# An antibody Fv against a YecH family protein

The starting design is an antibody Fv that sits across a stretch of strand and loop, and a neighbouring helix, on a YecH family protein from Planctomycetota. All structures and binding effects here are computed, not measured in a laboratory.

Target: MVHGHDVLTMMADAGRSYTRAELVAAIHERFGPEARFHTCSAEGMTAAQLVDFLESRRKFIEEGGKVRTERDRICGHGDG

Starting design: VH: DVQLQESGPGLVKPSQSLSLTCTVTGYSITGSVWWNWIRQFPGNELEWMGYINDDGGATYNPSLKSRISITRDTSKNQFFLQLNPVTTEDTATYYCARIVITEFIFDYWGQGTLVTVSA VL: DIKMTQSPSLMSASPGEKVTMTCSASSSIDDVYWYQQKPRSSPKPWIYLTSNLASGVPARFSGSGSGTSYSLTISSMEAEDAATYYCQQGYERPYTFGAGTKLEIK

The predicted pose of the binder on its target:
């Protein structure tokens, strides 16, 4: 199971913004379409569920209908 | 429209197994939400026990991990709690509840079933 | 485990009074969730993600806070608001609840 922190790290390393569809596709490409994700809050999320979860928790910087993150916004809480 | 209903024995002896059923109507348990057991002790303290996700994976409160099992039967739209063995400290009202991942609130609860553990 | 501490355990208010109750976390969390429970009833979702009212919750209710300190406020007490209110954290497992604040009408 992949930690949600690794998805935020992938986004920060890429240095770009994503639409929701682009982000889900990028997560599938990087971690596999069947991968499940966990955070300290929850485990067993799909890529789409993780994206919606992170958005609801305001983990993204929003720019013109796209999202990105930066390393200084990535929570280091490690229960995973 | 979504309804949850707990069922099972109201009286269980110490050292035996507690088994409860949650029957869900108005929403498929394989939908994009997760299904929980929560109990409320005499004195009103609430304890989250665990959930089963839409894929059938279960996650438990560590305080219960050696004694708890949460499973489902998708053909009956039911999920289950088993707690084994029980003691008198497991006397509580048991609720099943749904959690929506994005809002992360328990939005639908059953009405609860009292389980008394007594010799 | 993150301990949630509610204060006061019991309070009373007259109709029209402003009510504030608090919930503190033993370590910093992201959000708090509130539930209302009346006797012989299951808890009802009341406030989610710290400040959003659940469906059907009157506008006189509000939630606020950050870090370790959170509150639920009723701008003007109504008799129907008499209930026990529980706060809950969903930041890390196991999810934990406060012991409740029982609010009575005078």
């Amino acid at each position: 199971m992949v930690h949600g922190h690794d998805v935020l790290t992938m986004m920060a390393d890429a240095g770009r913004s994503y639409t929701r569809a682009e982000l889900v596709a990028a997560i599938h490409e990087r971690f596999g379409p069947e991968a499940r994700f966990h955070t300290c809050s929850a485990e067993g999320m799909t890529a789409a569920q993780l994206v919606d979860f992170l958005e609801s928790r305001r983990k993204f910087i929003e720019e013109g209908g796209k999202v990105r993150t930066e390393r200084d916004r990535i929570c280091g809480h490690g229960d995973g | 429209d979504v309804q949850l209903q707990e069922s099972g024995p109201g009286l269980v002896k110490p050292s035996q197994s507690l088994s409860l059923t949650c029957t869900v109507t108005g929403y498929s348990i394989t939908g994009s939400v997760w299904w929980n057991w929560i109990r409320q002790f005499p004195g009103n303290e609430l304890e989250w026990m665990g959930y089963i996700n839409d894929d059938g994976g279960a996650t438990y409160n560590p305080s219960l991990k050696s004694r708890i099992s949460i499973t489902r039967d998708t053909s009956k739209n039911q999920f289950f709690l088993q707690l084994n063995p029980v003691t008198t400290e497991d006397t509580a009202t048991y609720y099943c509840a749904r959690i929506v991942i994005t809002e992360f609130i328990f939005d639908y609860w059953g009405q609860g079933t009292l389980v008394t553990v007594s010799a | 485990d993150i301990k949630m501490t509610q204060s006061p355990s019991l309070m009373s208010a007259s109709p029209g009074e402003k009510v504030t109750m608090t919930c503190s976390a033993s370590s910093s969390i992201d959000d708090v969730y509130w539930y209302q429970q009346k006797p012989r009833s299951s808890p009802k979702p009341w406030i989610y993600l710290t400040s959003n009212l659940a469906s059907g919750v009157p506008a006189r209710f509000s939630g606020s806070g950050s870090g370790t300190s959170y509150s639920l406020t009723i701008s003007s007490m109504e008799a129907e608001d008499a209930a026990t209110y529980y706060c809950q954290q969903g930041y890390e497992r196991p999810y934990t609840f406060g012991a409740g604040t029982k609010l009575e009408i005078k």

Numbering runs sequentially along each chain, and binder residues are marked heavy or light. Light G90, Y91, R93 and Y95, in CDR-L3, hydrogen-bond to the target's T39 to S41 segment. Heavy CDR-H2 meets target R36, E43 and G44, while CDR-H3 rests on the helix around target F53. Each mutant is built on and compared with the template, the best design so far.

## Heavy I101W, heavy F104N and light G90A

Problem: Do these mutations weaken or strengthen binding to the target?

Solution: They greatly weaken predicted binding. In the template, heavy I101 and F104 lie against target F53, and the light G90 backbone hydrogen-bonds to target S41. The mutant cannot be placed reliably. Crowding or lost hydrophobic contact may be responsible, but no single mutation can be blamed.

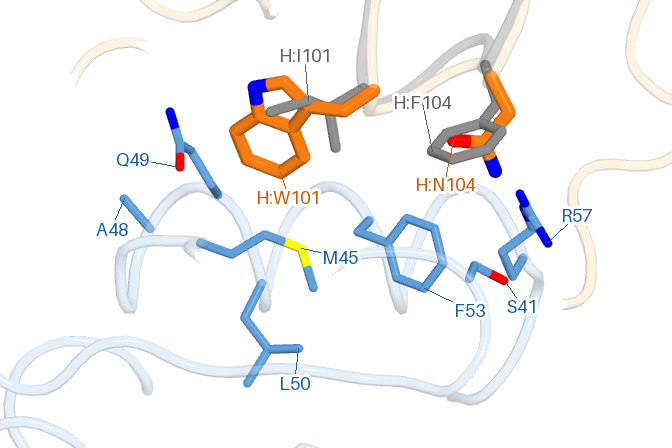
Heavy I101W and F104N are overlaid on the template's pose near target Q49 and F53, with old side chains gray, new ones orange and target residues blue. Here and below, any dashes link polar atoms that lie close in one sampled model; the description keeps to bonds found in a majority of the models.

## Heavy S32A, light D31T and light R93K

Problem: Would these mutations tighten or loosen the grip on the target?

Solution: Loosen it sharply, by prediction. Heavy S32 and light D31 only graze the target, whereas light R93 hydrogen-bonds to the backbone of target T39 and C40 and forms a salt bridge with target E43. That makes light R93K the main suspect, though there is no dependable pose to inspect.

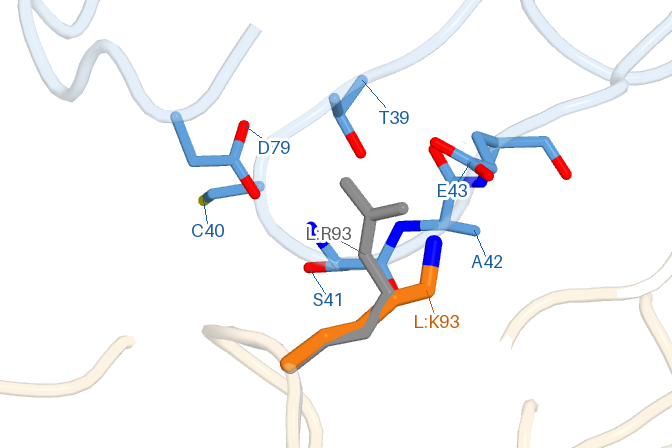
Light R93K is overlaid on the template's pose beside target T39 to E43.

## Heavy D55A

Problem: Rate heavy D55A: helps, hurts, or neutral?

Solution: Neutral in the prediction, so the template stays. Alanine gives up a salt bridge and most contact with target R36, and heavy N53 loses its hydrogen bond to target G44. The bridge seems dispensable, perhaps because heavy D54 pairs with the same arginine.

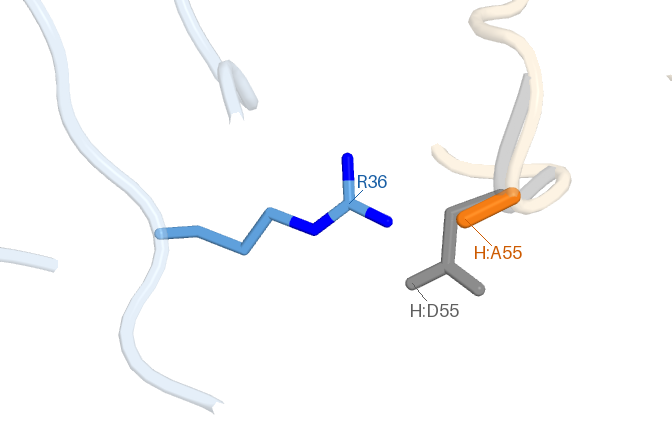
Heavy D55A is shown beside target R36.

## Heavy Y51N and light L49Q

Problem: Does this pair weaken or strengthen binding?

Solution: It weakens modelled binding. The shorter heavy N51 loses tyrosine's hydrogen bond to the target E43 backbone, while light Q49 gains one to the target S56 backbone. Light Y95 gains contact with target S41, but light G90 loses its bond there, and some heavy-chain packing on target A42 and G44 disappears. The losses apparently outweigh the gains.

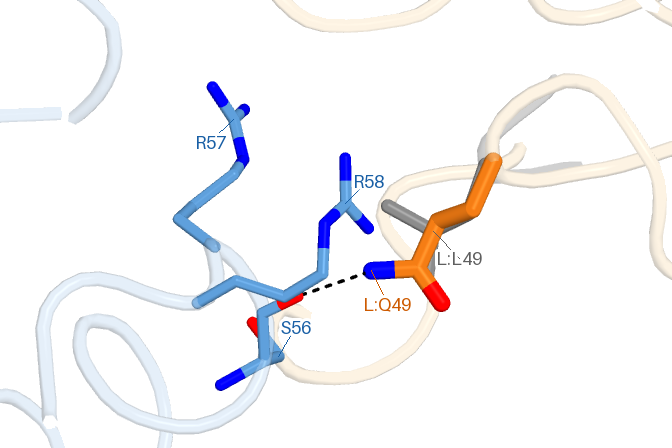
Light L49Q is shown with target S56, R57 and R58.

## Light L49S and light Y91T

Problem: Would these mutations tighten or loosen the grip?

Solution: They are predicted to loosen it greatly, leaving no trustworthy pose. Light L49 only brushes the target, but light Y91 bonds to target S41 through its backbone and leans on target H77. A small, branched threonine may support that arrangement poorly, though its effect is not isolated.

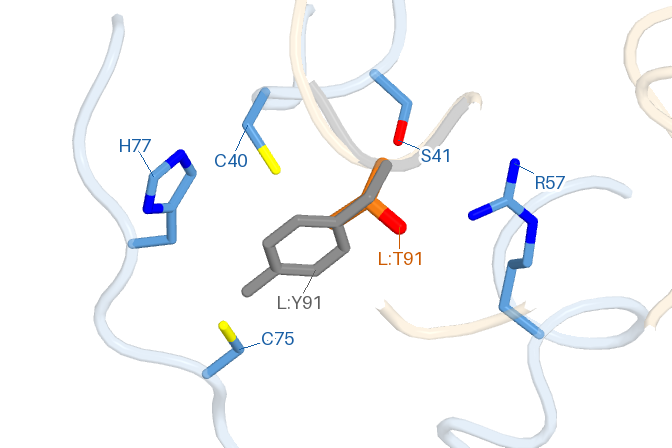
Light Y91T is overlaid on the template's pose near target C40, S41 and H77.

## Light R93K

Problem: Does light R93K alone help, hurt, or make no difference?

Solution: It hurts predicted binding badly, and the mutant's placement is uncertain. Lysine keeps the positive charge, so charge opposite target E43 appears insufficient. Arginine's flat, hydrogen-bonding guanidinium group probably fits the target's T39 to E43 stretch better.

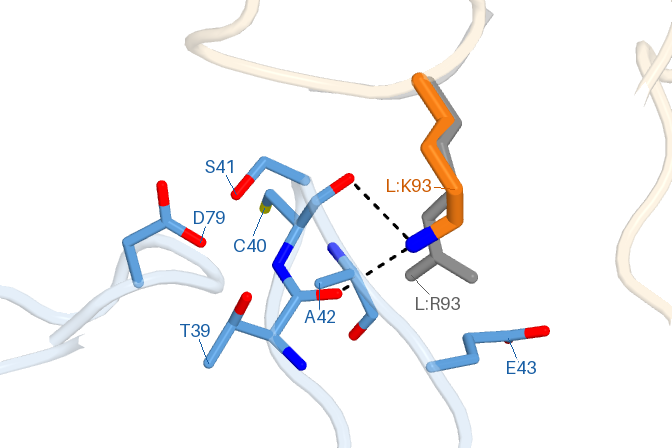
Light R93K is shown with target T39 to E43 and D79.

## Heavy D54S and light R93K

Problem: Do these two together weaken or strengthen binding?

Solution: They weaken computed binding. Heavy S54 loses the salt bridge to target R36. Light K93 keeps arginine's hydrogen bonds and salt bridge but no longer rests on target A42, and light D30 comes near the like-charged target D79. The contacts do not explain why the setback is smaller than with light R93K alone.

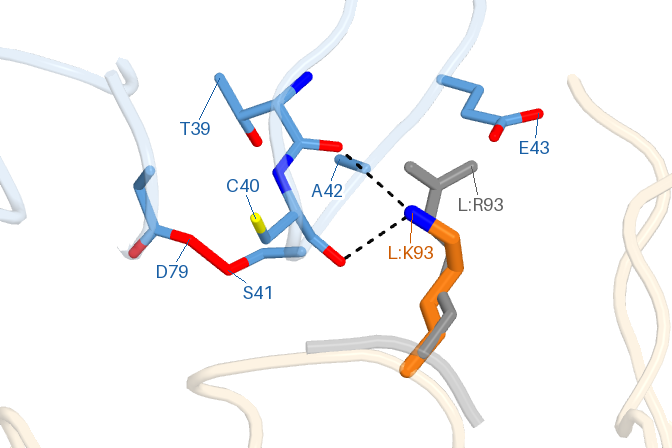
Light R93K appears alongside target C40, A42, E43 and D79.

## Light Y91K

Problem: Would light Y91K tighten or loosen the grip?

Solution: Loosen it considerably, the prediction says, with no reliable pose. Lysine could in principle make the same backbone bonds to target S41, so the tyrosine ring probably contributes something more, such as its contact with target H77 or support for the loop's shape.

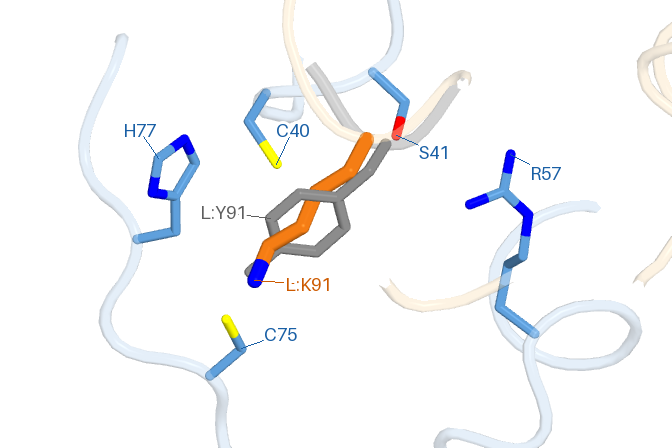
Light Y91K is overlaid on the template's pose near target S41 and H77.

## Light D31Y and light Y95S

Problem: Rate this pair: helps, hurts, or neutral?

Solution: Hurts, with a large predicted loss and no convincing placement. Serine is probably too short to replace the hydrogen bond from light Y95 to the target S41 backbone. Light D31Y also swaps an acid near target R57 for a bulky ring. Either could contribute.

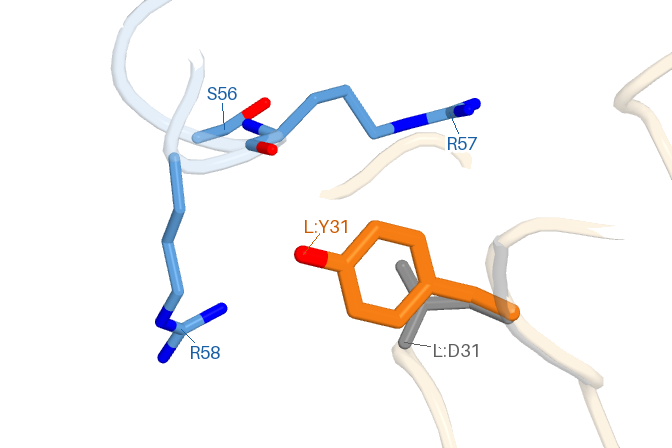
Light D31Y is overlaid on the template's pose beside target S56, R57 and R58.

## Light Y95W

Problem: Does light Y95W weaken or strengthen binding?

Solution: It strengthens predicted binding, and this mutant becomes the template. Tryptophan keeps a hydrogen bond to the target S41 backbone and also presses against that residue, although light E92 loses its packing against target C40. The larger ring seems to fill the space better while still offering a hydrogen-bond donor.

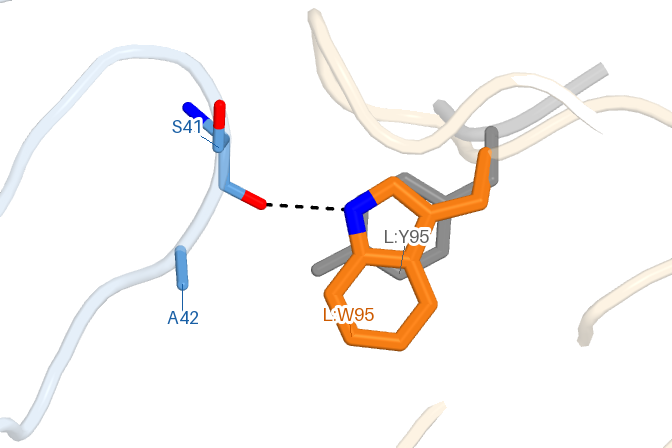
Light Y95W is shown with target S41 and A42.

## Heavy W34F and heavy I99L

Problem: Would these mutations tighten or loosen the grip?

Solution: Tighten it, as modelled, and both join the template. Heavy F34 keeps tryptophan's contact with target A42 but gives up target M45, while heavy I101 gains contact with target Q49. Neither side chain at heavy 99 steadily touches the target. The pair may let CDR-H3 settle better against the helix, but their contributions cannot be separated.

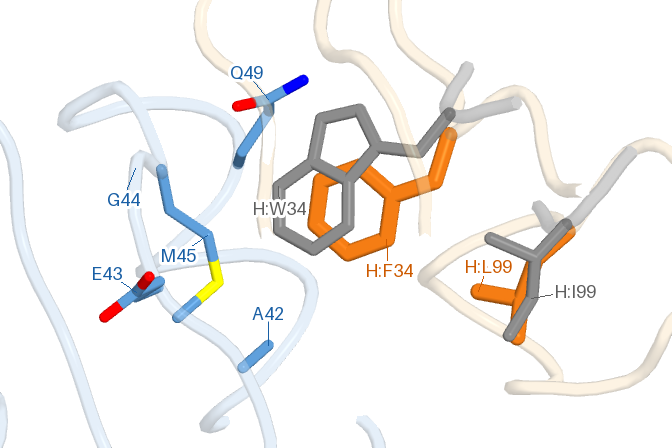
Heavy W34F and I99L are shown with target A42, M45 and Q49.

## Heavy D55P and light Y91K

Problem: Do these mutations help, hurt, or change nothing?

Solution: They hurt predicted binding. Heavy P55 still touches target R36, but the salt bridges from heavy 54 and 55 are gone. Light K91 keeps the backbone bonds to target S41 yet loses tyrosine's contacts with target C40, H77 and G78. Light D30 also nears the acidic target D79. Both mutations plausibly carry a cost.

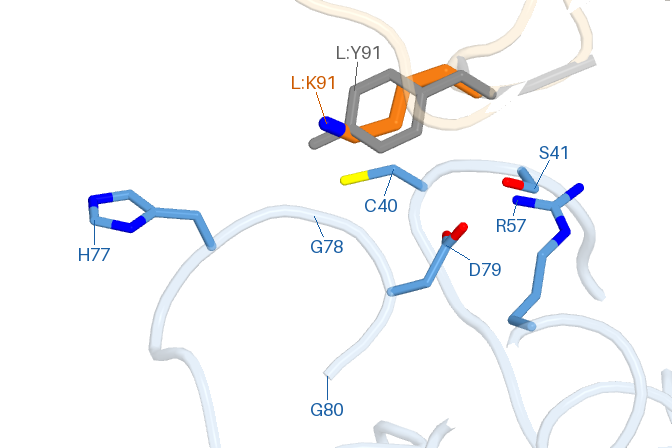
Light Y91K is shown with target C40, S41, H77 and G78.

## Heavy D55A, heavy T102S and light E92K

Problem: Does this trio weaken or strengthen binding?

Solution: It strengthens computed binding, and all three enter the template. Heavy A55 drops the salt bridge to target R36, heavy S102 has less contact with target D52, and light K92 skims target C40 and S41 as glutamate does. These contacts do not explain the gain. Heavy D55A alone is neutral on the starting template, which hints that the other mutations matter.

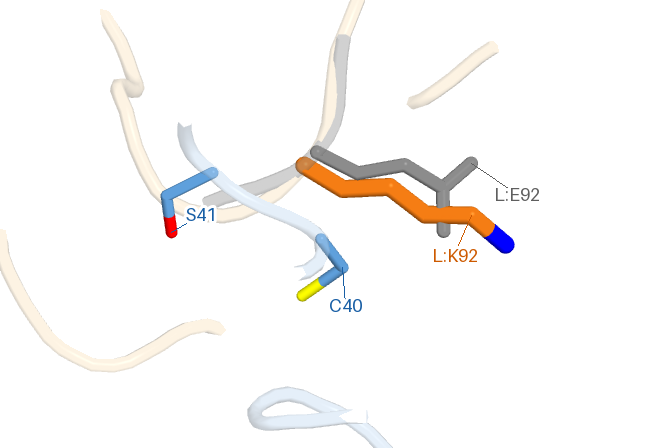
Light E92K is shown beside target C40 and S41.

## Heavy V33I, heavy D54Y and heavy S102P

Problem: Would these mutations tighten or loosen the grip?

Solution: A much looser grip is expected, and no clear pose emerges. Heavy D54Y removes the remaining acid paired with target R36. Heavy V33 and S102 have only glancing contacts, though proline could distort CDR-H3. The cause remains unresolved.

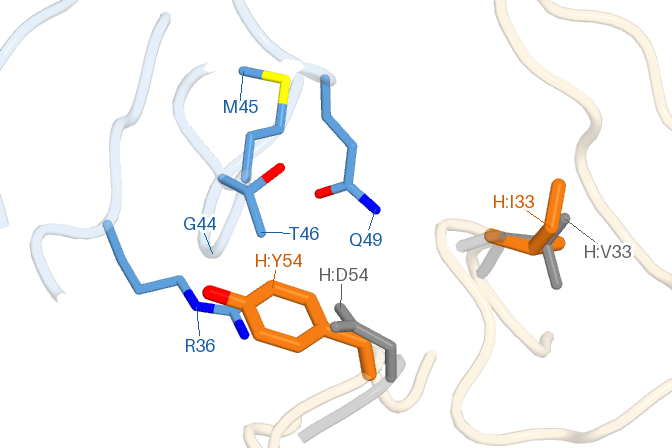
Heavy D54Y and V33I are overlaid on the template's pose near target R36 and Q49.

## Heavy S32G and heavy I101L

Problem: Rate these mutations: helpful, harmful, or neutral?

Solution: Very harmful to predicted binding. Glycine removes the hydrogen bond from heavy S32 to target Q49. Heavy L101 still meets that glutamine but loses isoleucine's contacts with target M45 and F53, suggesting that side-chain branching matters in this hydrophobic patch. A new bond from heavy D54 to target Q49 apparently cannot offset the combined losses.

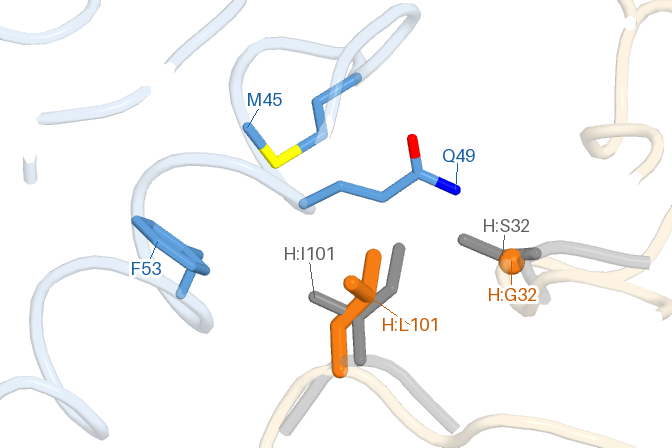
Heavy I101L and S32G are shown with target M45, Q49 and F53.

## Heavy F34L

Problem: Does heavy F34L weaken or strengthen binding?

Solution: It weakens modelled binding, so the template keeps phenylalanine. Both aromatic residues seen here rest on target A42, whereas leucine makes no lasting target contact. A ring probably supplies reach that leucine lacks.

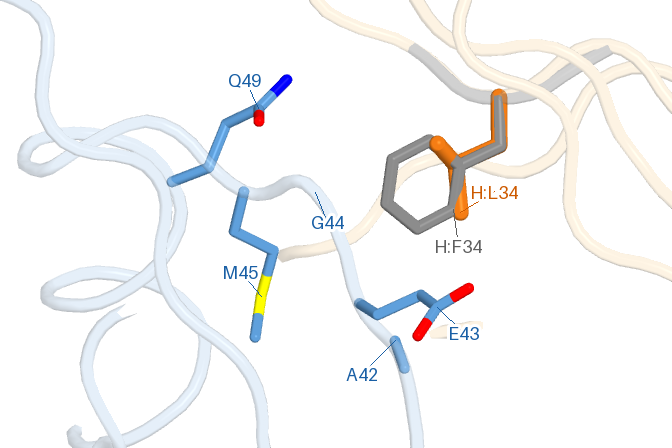
Heavy F34L is shown with target A42 to M45.

## The final design

The best design carries heavy W34F, D55A, I99L and T102S with light E92K and Y95W. It is predicted to bind far better than the start, and its interface is modelled with confidence.

Final design: VH: DVQLQESGPGLVKPSQSLSLTCTVTGYSITGSVFWNWIRQFPGNELEWMGYINDAGGATYNPSLKSRISITRDTSKNQFFLQLNPVTTEDTATYYCARLVISEFIFDYWGQGTLVTVSA VL: DIKMTQSPSLMSASPGEKVTMTCSASSSIDDVYWYQQKPRSSPKPWIYLTSNLASGVPARFSGSGSGTSYSLTISSMEAEDAATYYCQQGYKRPWTFGAGTKLEIK

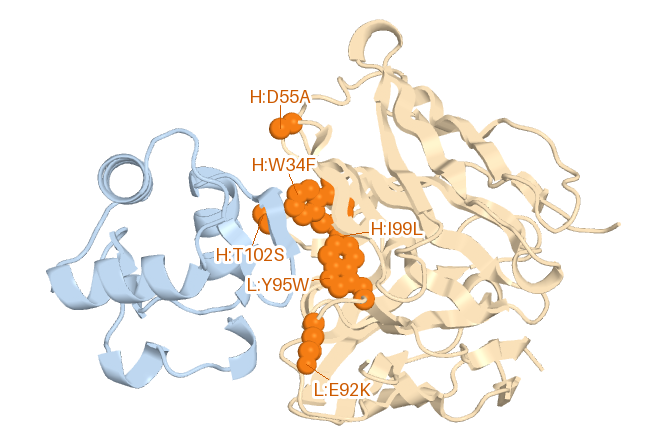
The final complex shows the target in pale blue, the binder in pale orange and the mutated side chains as orange spheres.

## What this target wants from a binder

The predictions favor a CDR-L3 that hydrogen-bonds to the target backbone from T39 to S41 and packs closely around it. That means arginine at light 93, which also pairs with target E43, tyrosine at light 91, and tryptophan at light 95. On the heavy chain, they favor an aromatic ring at position 34 against target A42.

Combined mutations suggest, less firmly, keeping hydrophobic heavy I101 and F104 against target F53, the hydroxyls of heavy S32 and Y51 for bonds to target Q49 and the E43 backbone, and an acid at heavy 54 opposite target R36. Light D30 and D31 pair with target R57 and R58 in the final model, though neither is tested alone. Heavy 55 tolerates alanine, heavy 102 serine and light 92 lysine.

The predictions argue against lysine at light 91 or 93 and leucine at heavy 34. At the core of this interface, preserving charge or hydrophobicity appears insufficient unless the side chain's shape also fits.